# Side chain by side chain: a minibinder against archease

The target was archease from an unclassified Nitrospira, and the sequence used may cover just one domain of the protein.

Target sequence: MTDDMGKAHRFLDEIVLGDLAFEATGNSVSELFAAAGLAVIEVMADPLTVETNWTKDCFLSESELEDLFFEWLNSIVFIKDVEGVVFHKVHAMVRQDSENNLWHLDATLTGDRVDAARQDLRTDVKAVTKHLFEIRHDESGWYARAVLDL

The site combined helix and strand. Its helical part ran from D67 to V82 and included the acids D67, E71 and D81 along with the hydrophobic V77, F78 and V82. Neighboring strands contributed residues such as L60, E62, K126, A127 and D149.

The binder was a 92-residue miniprotein that faced this site with its third and fourth helices.

Starting binder: RRYRFDGPPLSDAADLREAADELDRRADEGAEDPDELRAIARRLRALADLLDEGGSERSRRRLARWTEFRDGSDYLSLDVAVRHMAYALERR

Predicted structure:
């Protein structure tokens, strides 16, 4: 699983007018959320150069999975801005609560405060947009596409 | 850090306007950077208008969640939340 989990996203060349698109996949919805989260953090800095002195738990609930996914990815960008951090890794657990018609995310973001002297900082992400935003499940597993506003 | 936002999370347009009034009061009372506080107050009121025009329960939950960062927060952290919220509402 390490190969699949560590390489479950790719960046797309199309649709770039100051934007960057990516696709992500997963064998489970949790793996998809983690893969997409990893894509977002990699745009902002090389995770291998970011230490783990900062951590934050993130808890979200939404009635629709697509809304939960959108809120998840935008939360990463928001937290980067409000805490002044970049990231090393992401953990995500997603579950469906059919009794309450909700989807829940329990995630952990790990990283460190921005330090350009020690980190390979890349690109500032302004937001995740609804343009071409998609999440689906089919016979191949979970798939998502998102466009980042740079 | 010249200002701390220690109140409960902001959850609706009324909360945003109350926060804007507070920032204007601090600007009137001799804050070090009054023009910045007034600019943030204007953005708070603009966001309140956006919520009144097309806000949803999800928008209000997001606002409350994004203003929960008040521990160690200041008006600049509030401004980050307001800008992200406005961006999300305007692109919907």
């Amino acid at each position: 699983m390490t190969d699949d989990m560590g390489k479950a996203h790719r960046f797309l060349d199309e649709i770039v007018l100051g934007d960057l698109a990516f696709e992500a996949t997963g064998n489970s919805v949790s793996e998809l959320f983690a893969a997409a989260g990893l894509a977002v953090i990699e745009v902002m800095a090389d995770p291998l150069t970011v230490e783990t002195n900062w951590t934050k738990d993130c808890f979200l609930s939404e009635s629709e999975l697509e809304d939960l996914f959108f809120e998840w990815l935008n939360s990463i960008v928001f937290i980067k801005d409000v805490e002044g951090v970049v990231f090393h890794k992401v953990h995500a657990m997603v579950r469906q609560d059919s009794e309450n018609n909700l989807w829940h995310l329990d995630a952990t973001l790990t990283g460190d405060r921005v330090d350009a002297a020690r980190q390979d900082l890349r690109t500032d992400v302004k937001a995740v947009t609804k343009h071409l935003f998609e999440i689906r499940h089919d016979e191949s597993g979970w798939y998502a596409r998102a466009v980042l506003d740079l | 850090r010249r200002y701390r936002f220690d109140g409960p999370p902001l959850s609706d347009a009324a909360d945003l306007r109350e926060a804007a009034d507070e920032l204007d009061r601090r600007a009137d009372e001799g804050a070090e950077d009054p023009d910045e506080l007034r600019a943030i107050a204007r953005r708070l009121r603009a966001l309140a208008d956006l919520l009144d025009e097309g806000g949803s329960e999800r928008s209000r939950r997001r606002l409350a969640r994004w203003t929960e960062f008040r521990d160690g927060s200041d008006y600049l952290s509030l401004d980050v939340a307001v800008r992200h919220m406005a961006y999300a509402l305007e692109r919907r």

All the structures and binding effects described here were predicted by computer, and none was measured. A script chose the mutations, and each design was compared with the baseline, meaning the best design up to that point.

## Design 1: W66->Y

W66->Y, in the binder's third helix, was strongly favored by the calculation. The tryptophan had packed against the target's F78, and the tyrosine did the same, so the contacts alone did not explain the gain. Tyrosine keeps an aromatic face while being smaller and carrying a hydroxyl at its tip, which may have suited the space better. This design became the baseline.

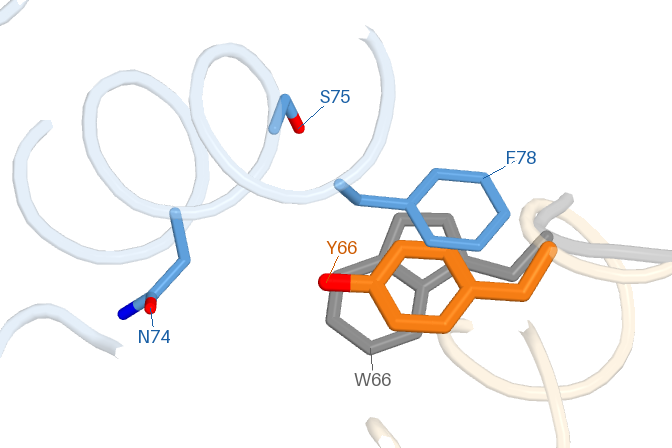
W66->Y near the target's N74, S75 and F78, with the old side chain in gray, the new one in orange and target residues in blue. The close-ups each come from a single predicted structure, whose polar contacts are dashed; the text follows the consensus of the predictions, so the two can differ.

## Design 2: Y87->L

Y87->L, in the binder's fourth helix, scored far below the baseline. The tyrosine had rested on the target's A127 and formed a hydrogen bond with its D149. With leucine, the binder could no longer be placed on the target with confidence. Leucine offers a greasy surface but is shorter and has no polar tip, so it probably could not do both jobs.

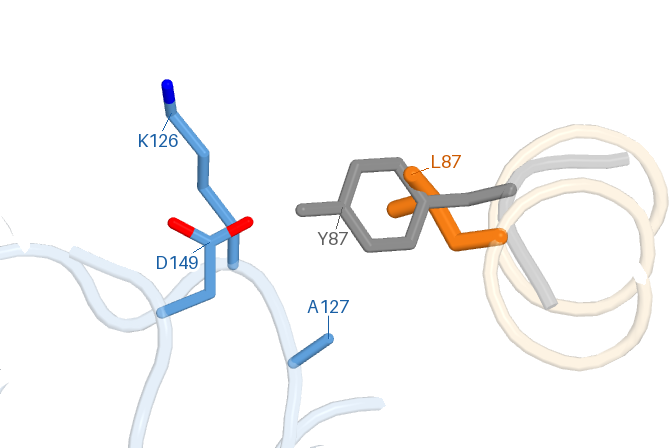
Y87->L with the target's K126, A127 and D149.

## Design 3: H84->F

The calculation strongly disfavored H84->F, one turn earlier on the same helix. Histidine had lain against the target's V77 and F78 while hydrogen bonding to its D81, and the mutant gave no reliable model of the complex. Phenylalanine might seem a natural partner for that hydrophobic patch, but its larger ring lacks nitrogen atoms and would leave the acid without this hydrogen bond.

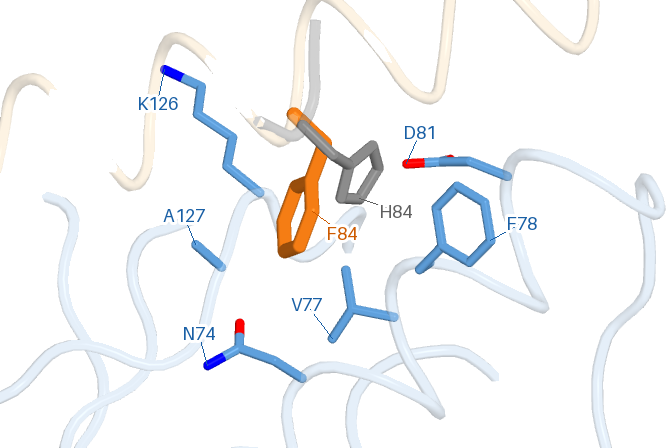
H84->F laid onto the baseline's pose, with the target's V77, F78 and D81 among the residues drawn.

## Design 4: R61->F

R61->F, in the binder's third helix, also scored far below the baseline. The arginine had formed a salt bridge with the target's E62, whereas the phenylalanine found no lasting contact with the target. An attraction between opposite charges was apparently given up for nothing in return.

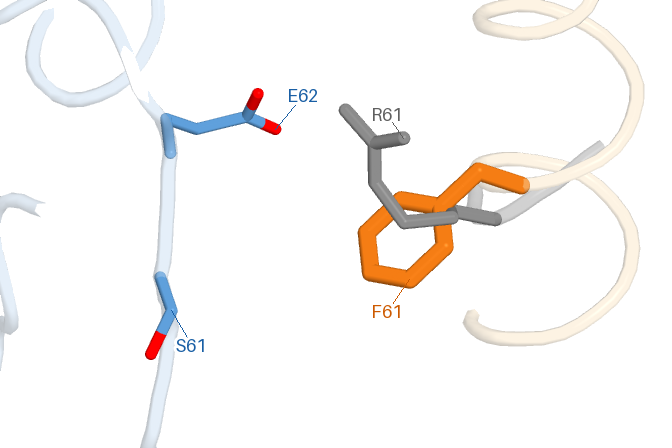
R61->F beside the target's S61 and E62.

## Design 5: R65->P

R65->P was heavily disfavored by the calculation. This third-helix arginine had packed against the target's L60 and paired with its E71, and with proline the binder's position became uncertain. Proline has neither the reach nor the charge for those contacts. It also lacks the backbone NH that a helix uses for hydrogen bonding, which may have added to the cost.

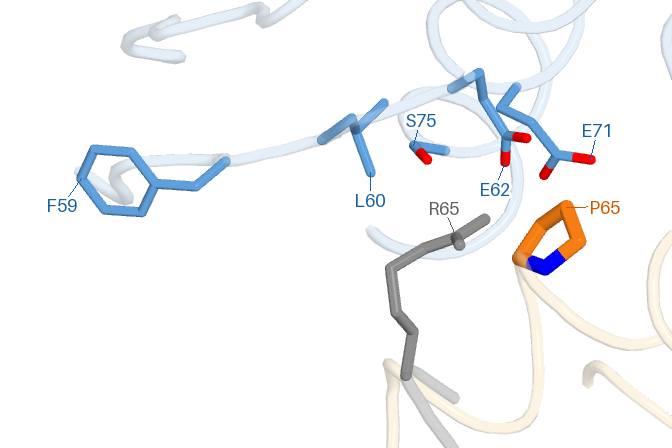
R65->P laid onto the baseline's pose, with target residues including L60, E62 and E71.

## Design 6: R65->L

At the same binder position, R65->L scored far below the baseline. Again no dependable complex emerged. Leucine sits comfortably in helices and could in principle pack against the target's L60, so helix disruption was unlikely to be the whole story for proline. Both replacements gave up the long, positive side chain that reached the target's E71.

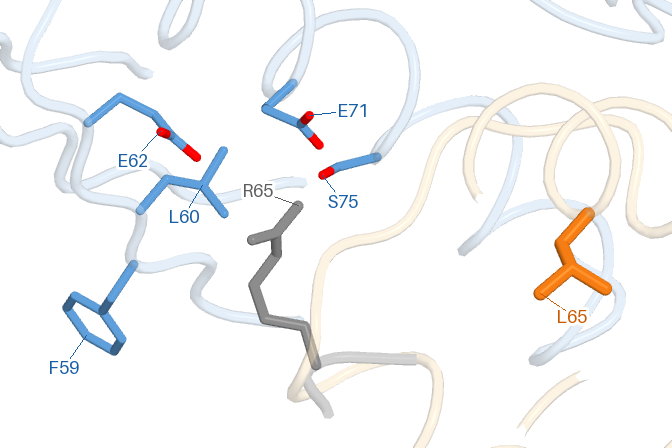
R65->L laid onto the baseline's pose, with the target's F59, L60, E62, E71 and S75.

## Design 7: Y87->R

The calculation came down strongly against Y87->R. Arginine might have been expected to turn the tyrosine's hydrogen bond with the target's D149 into a salt bridge. In the model it instead lay against the target's K126, itself a basic residue, and kept neither the A127 nor the D149 contact. Farther away, the binder's R58 stopped packing against the target's E62. A nearby acid evidently did not guarantee that a flexible arginine would pair with it.

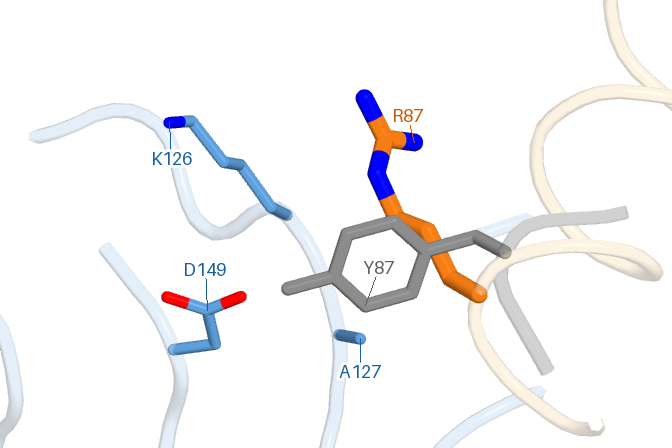
Y87->R shown with the target's K126, A127 and D149.

## Design 8: R58->E

R58->E, a charge reversal in the binder's third helix, scored far below the baseline. The arginine had nestled among the target's E62, D67 and E71, forming salt bridges with E62 and D67. The glutamate put a negative charge close to D67 and E71. Attraction had most likely turned into repulsion in this very acidic part of the site.

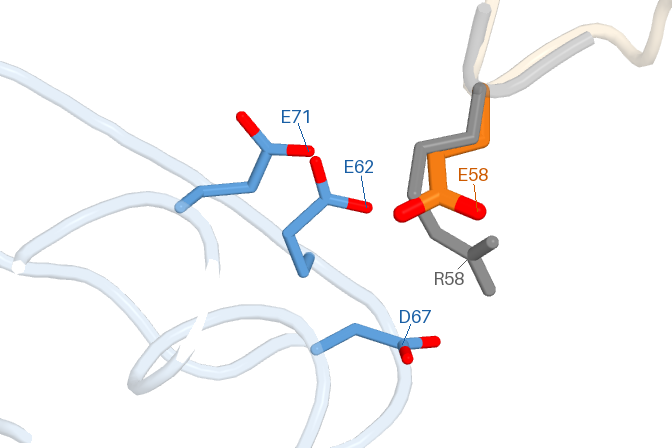
R58->E with the target's E62, D67 and E71.

## Design 9: R65->Y

R65->Y was strongly disfavored by the calculation. The arginine's contacts with the target's L60 and E71 gave way to a complex that could not be modelled with confidence. Tyrosine offers bulk and a hydrogen bond donor, but like proline and leucine it is uncharged. Together, these results suggested that the position depended on a long side chain with a positive tip.

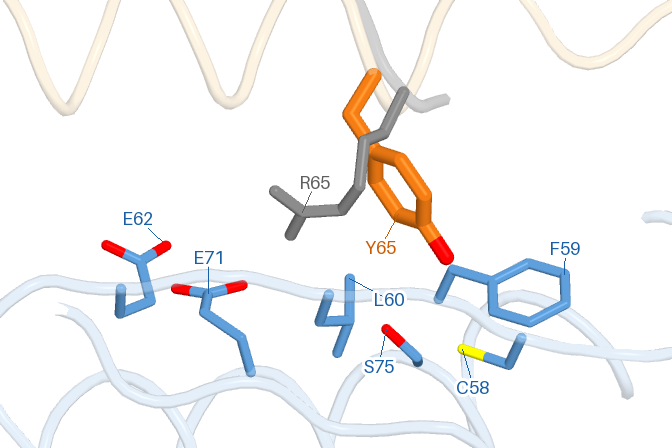
R65->Y amid target residues including L60, E62 and E71.

## Design 10: Y66->F

Removing a hydroxyl from the binder with Y66->F gave a design that scored far below the baseline. Phenylalanine still packed against the target's F78, just as tyrosine had. The comparison pointed to the hydroxyl as important, and showed that a smaller ring alone could not account for tyrosine's advantage over tryptophan. No hydrogen bond to the target was identified for that hydroxyl, however, so its role remained unexplained.

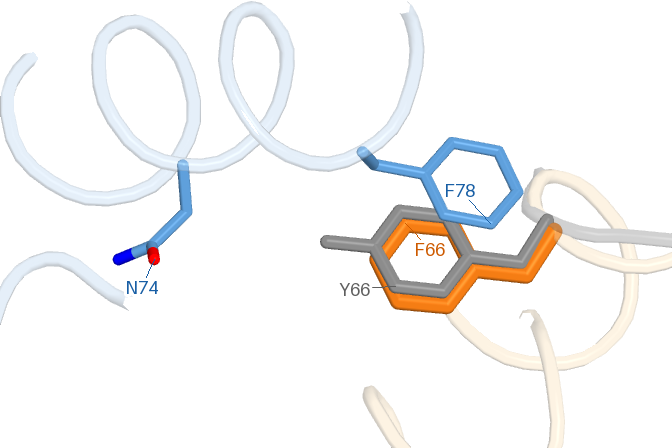
Y66->F next to the target's N74 and F78.

## Design 11: S77->A

S77->A, in the binder's fourth helix, scored above the baseline. Serine had only grazed the target's V82, and alanine did no more, so no new contact accounted for the gain. Alanine is a better helix former than serine and a more natural neighbor for a valine, and either property could have helped. This design, carrying both Y66 and A77, became the baseline.

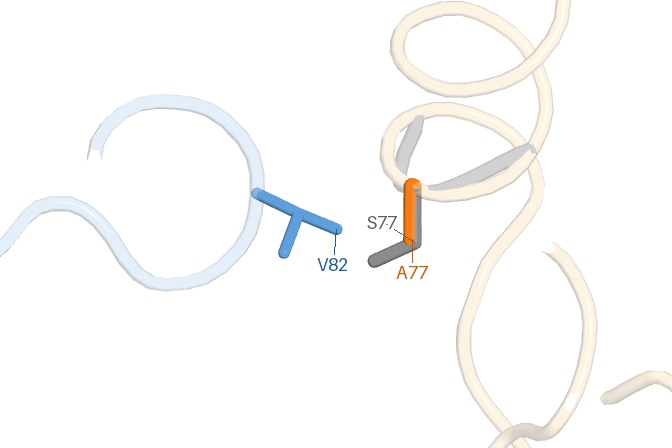
S77->A near the target's V82.

## Design 12: H84->R

The calculation strongly disfavored H84->R. The binder's histidine had fitted against the target's V77 and F78 and hydrogen bonded to its D81, while the arginine version had no well-defined placement. Arginine can donate hydrogen bonds to an aspartate, but it is much longer and more flexible. Taken with the phenylalanine result, this suggested a need for a compact ring and a polar group together.

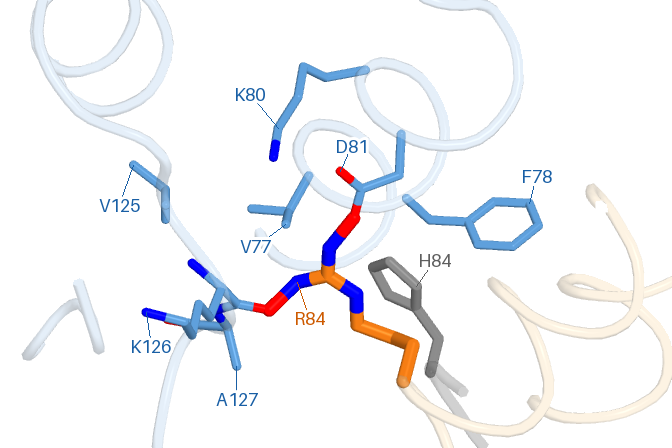
H84->R among target residues including V77, F78, D81 and K126.

## Design 13: Y66->I

Y66->I scored far below the baseline. The binder's tyrosine had packed against the target's F78, and isoleucine left the arrangement of the two proteins in doubt. This branched side chain has neither a flat ring nor a hydroxyl. As with phenylalanine, being hydrophobic did not seem to be enough.

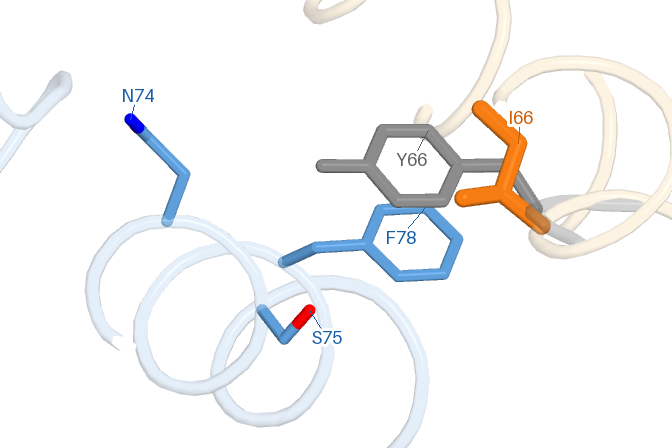
Y66->I laid onto the baseline's pose, with the target's N74, S75 and F78.

## Design 14: A81->S

A81->S, in the binder's fourth helix, was heavily disfavored by the calculation. Alanine's methyl group had sat against the target's F78, and with serine no convincing complex was predicted. A hydroxyl pressed against a hydrophobic surface may shed water without finding a new partner. Serine's weaker preference for helices could also have contributed.

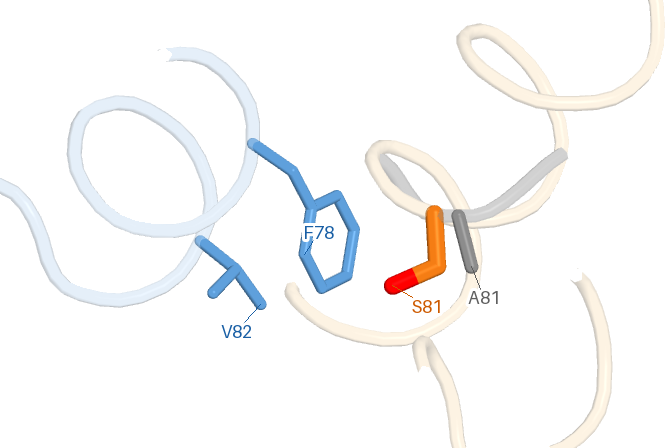
A81->S laid onto the baseline's pose, with the target's F78 and V82.

## Design 15: R62->D

R62->D, in the binder's third helix, scored far below the baseline. The arginine had formed a salt bridge with the target's E71, and the aspartate version could not be positioned reliably. The mutation removed that pairing and pointed an acid toward an acidic surface, probably the same problem as at binder position 58.

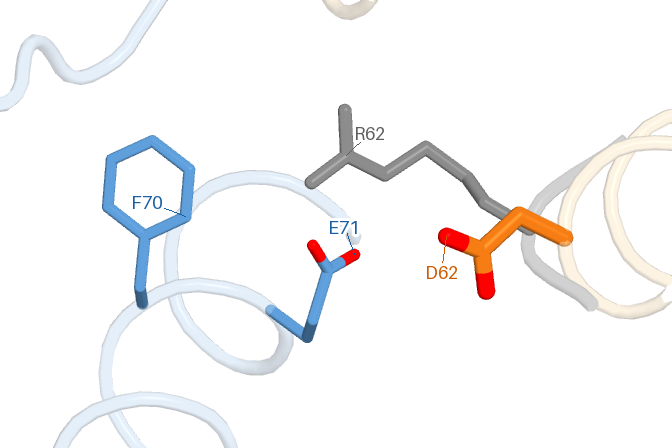
R62->D with the target's F70 and E71.

## Design 16: Y87->G

The calculation strongly disfavored Y87->G. With no side chain, this binder position lost its packing on the target's A127 and its hydrogen bond to D149, and made no consistent contact in their place. Glycine also tends to loosen helices, but the thread shared with leucine and arginine was the loss of a rigid ring with a hydroxyl at its tip.

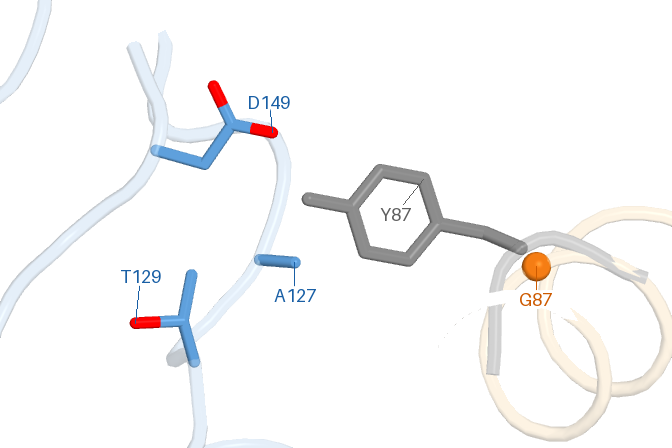
Y87->G with the target's A127, T129 and D149.

## What this target wants from a binder

The best design overall was design 11, which combined W66->Y and S77->A. It scored far above the starting binder, and its interface was predicted with confidence.

Final binder: RRYRFDGPPLSDAADLREAADELDRRADEGAEDPDELRAIARRLRALADLLDEGGSERSRRRLARYTEFRDGSDYLALDVAVRHMAYALERR

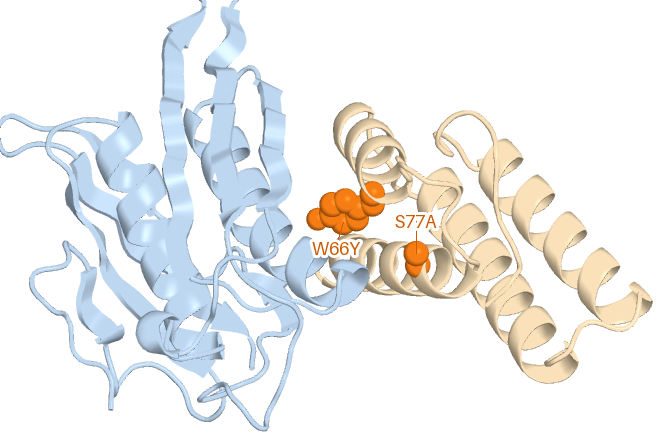
The whole final complex, with the target in pale blue, the binder in pale orange and the side chains that differ from the start as orange spheres.

The predictions favored long, positive side chains along the binder's third helix, facing the target's acids. Binder R58 paired with the target's E62 and D67, R61 with E62, and R62 and R65 with E71, while R65 also packed against the target's L60.

Around the target's F78, the predictions favored specific shapes. Tyrosine was the best residue tried at binder position 66, and small, nonpolar alanine was preferred to serine at positions 77 and 81. The binder's V80 also packed here, though it was never varied.

Farther along the fourth helix, they favored rings that both pack and hydrogen bond: binder H84 for the target's V77, F78 and D81, and binder Y87 for its A127 and D149. In the final model, the binder's R83 and R91 also formed salt bridges with the target's D81 and D149, respectively, and the binder's R70 lay near the like-charged target residue K56. None of these arginines was tested.

The changes to avoid, according to the predictions, were placing acids or uncharged residues where the third helix's arginines met the target, putting a hydroxyl at binder position 81, and trading Y66, H84 or Y87 for side chains that offered only hydrophobic surface or only charge.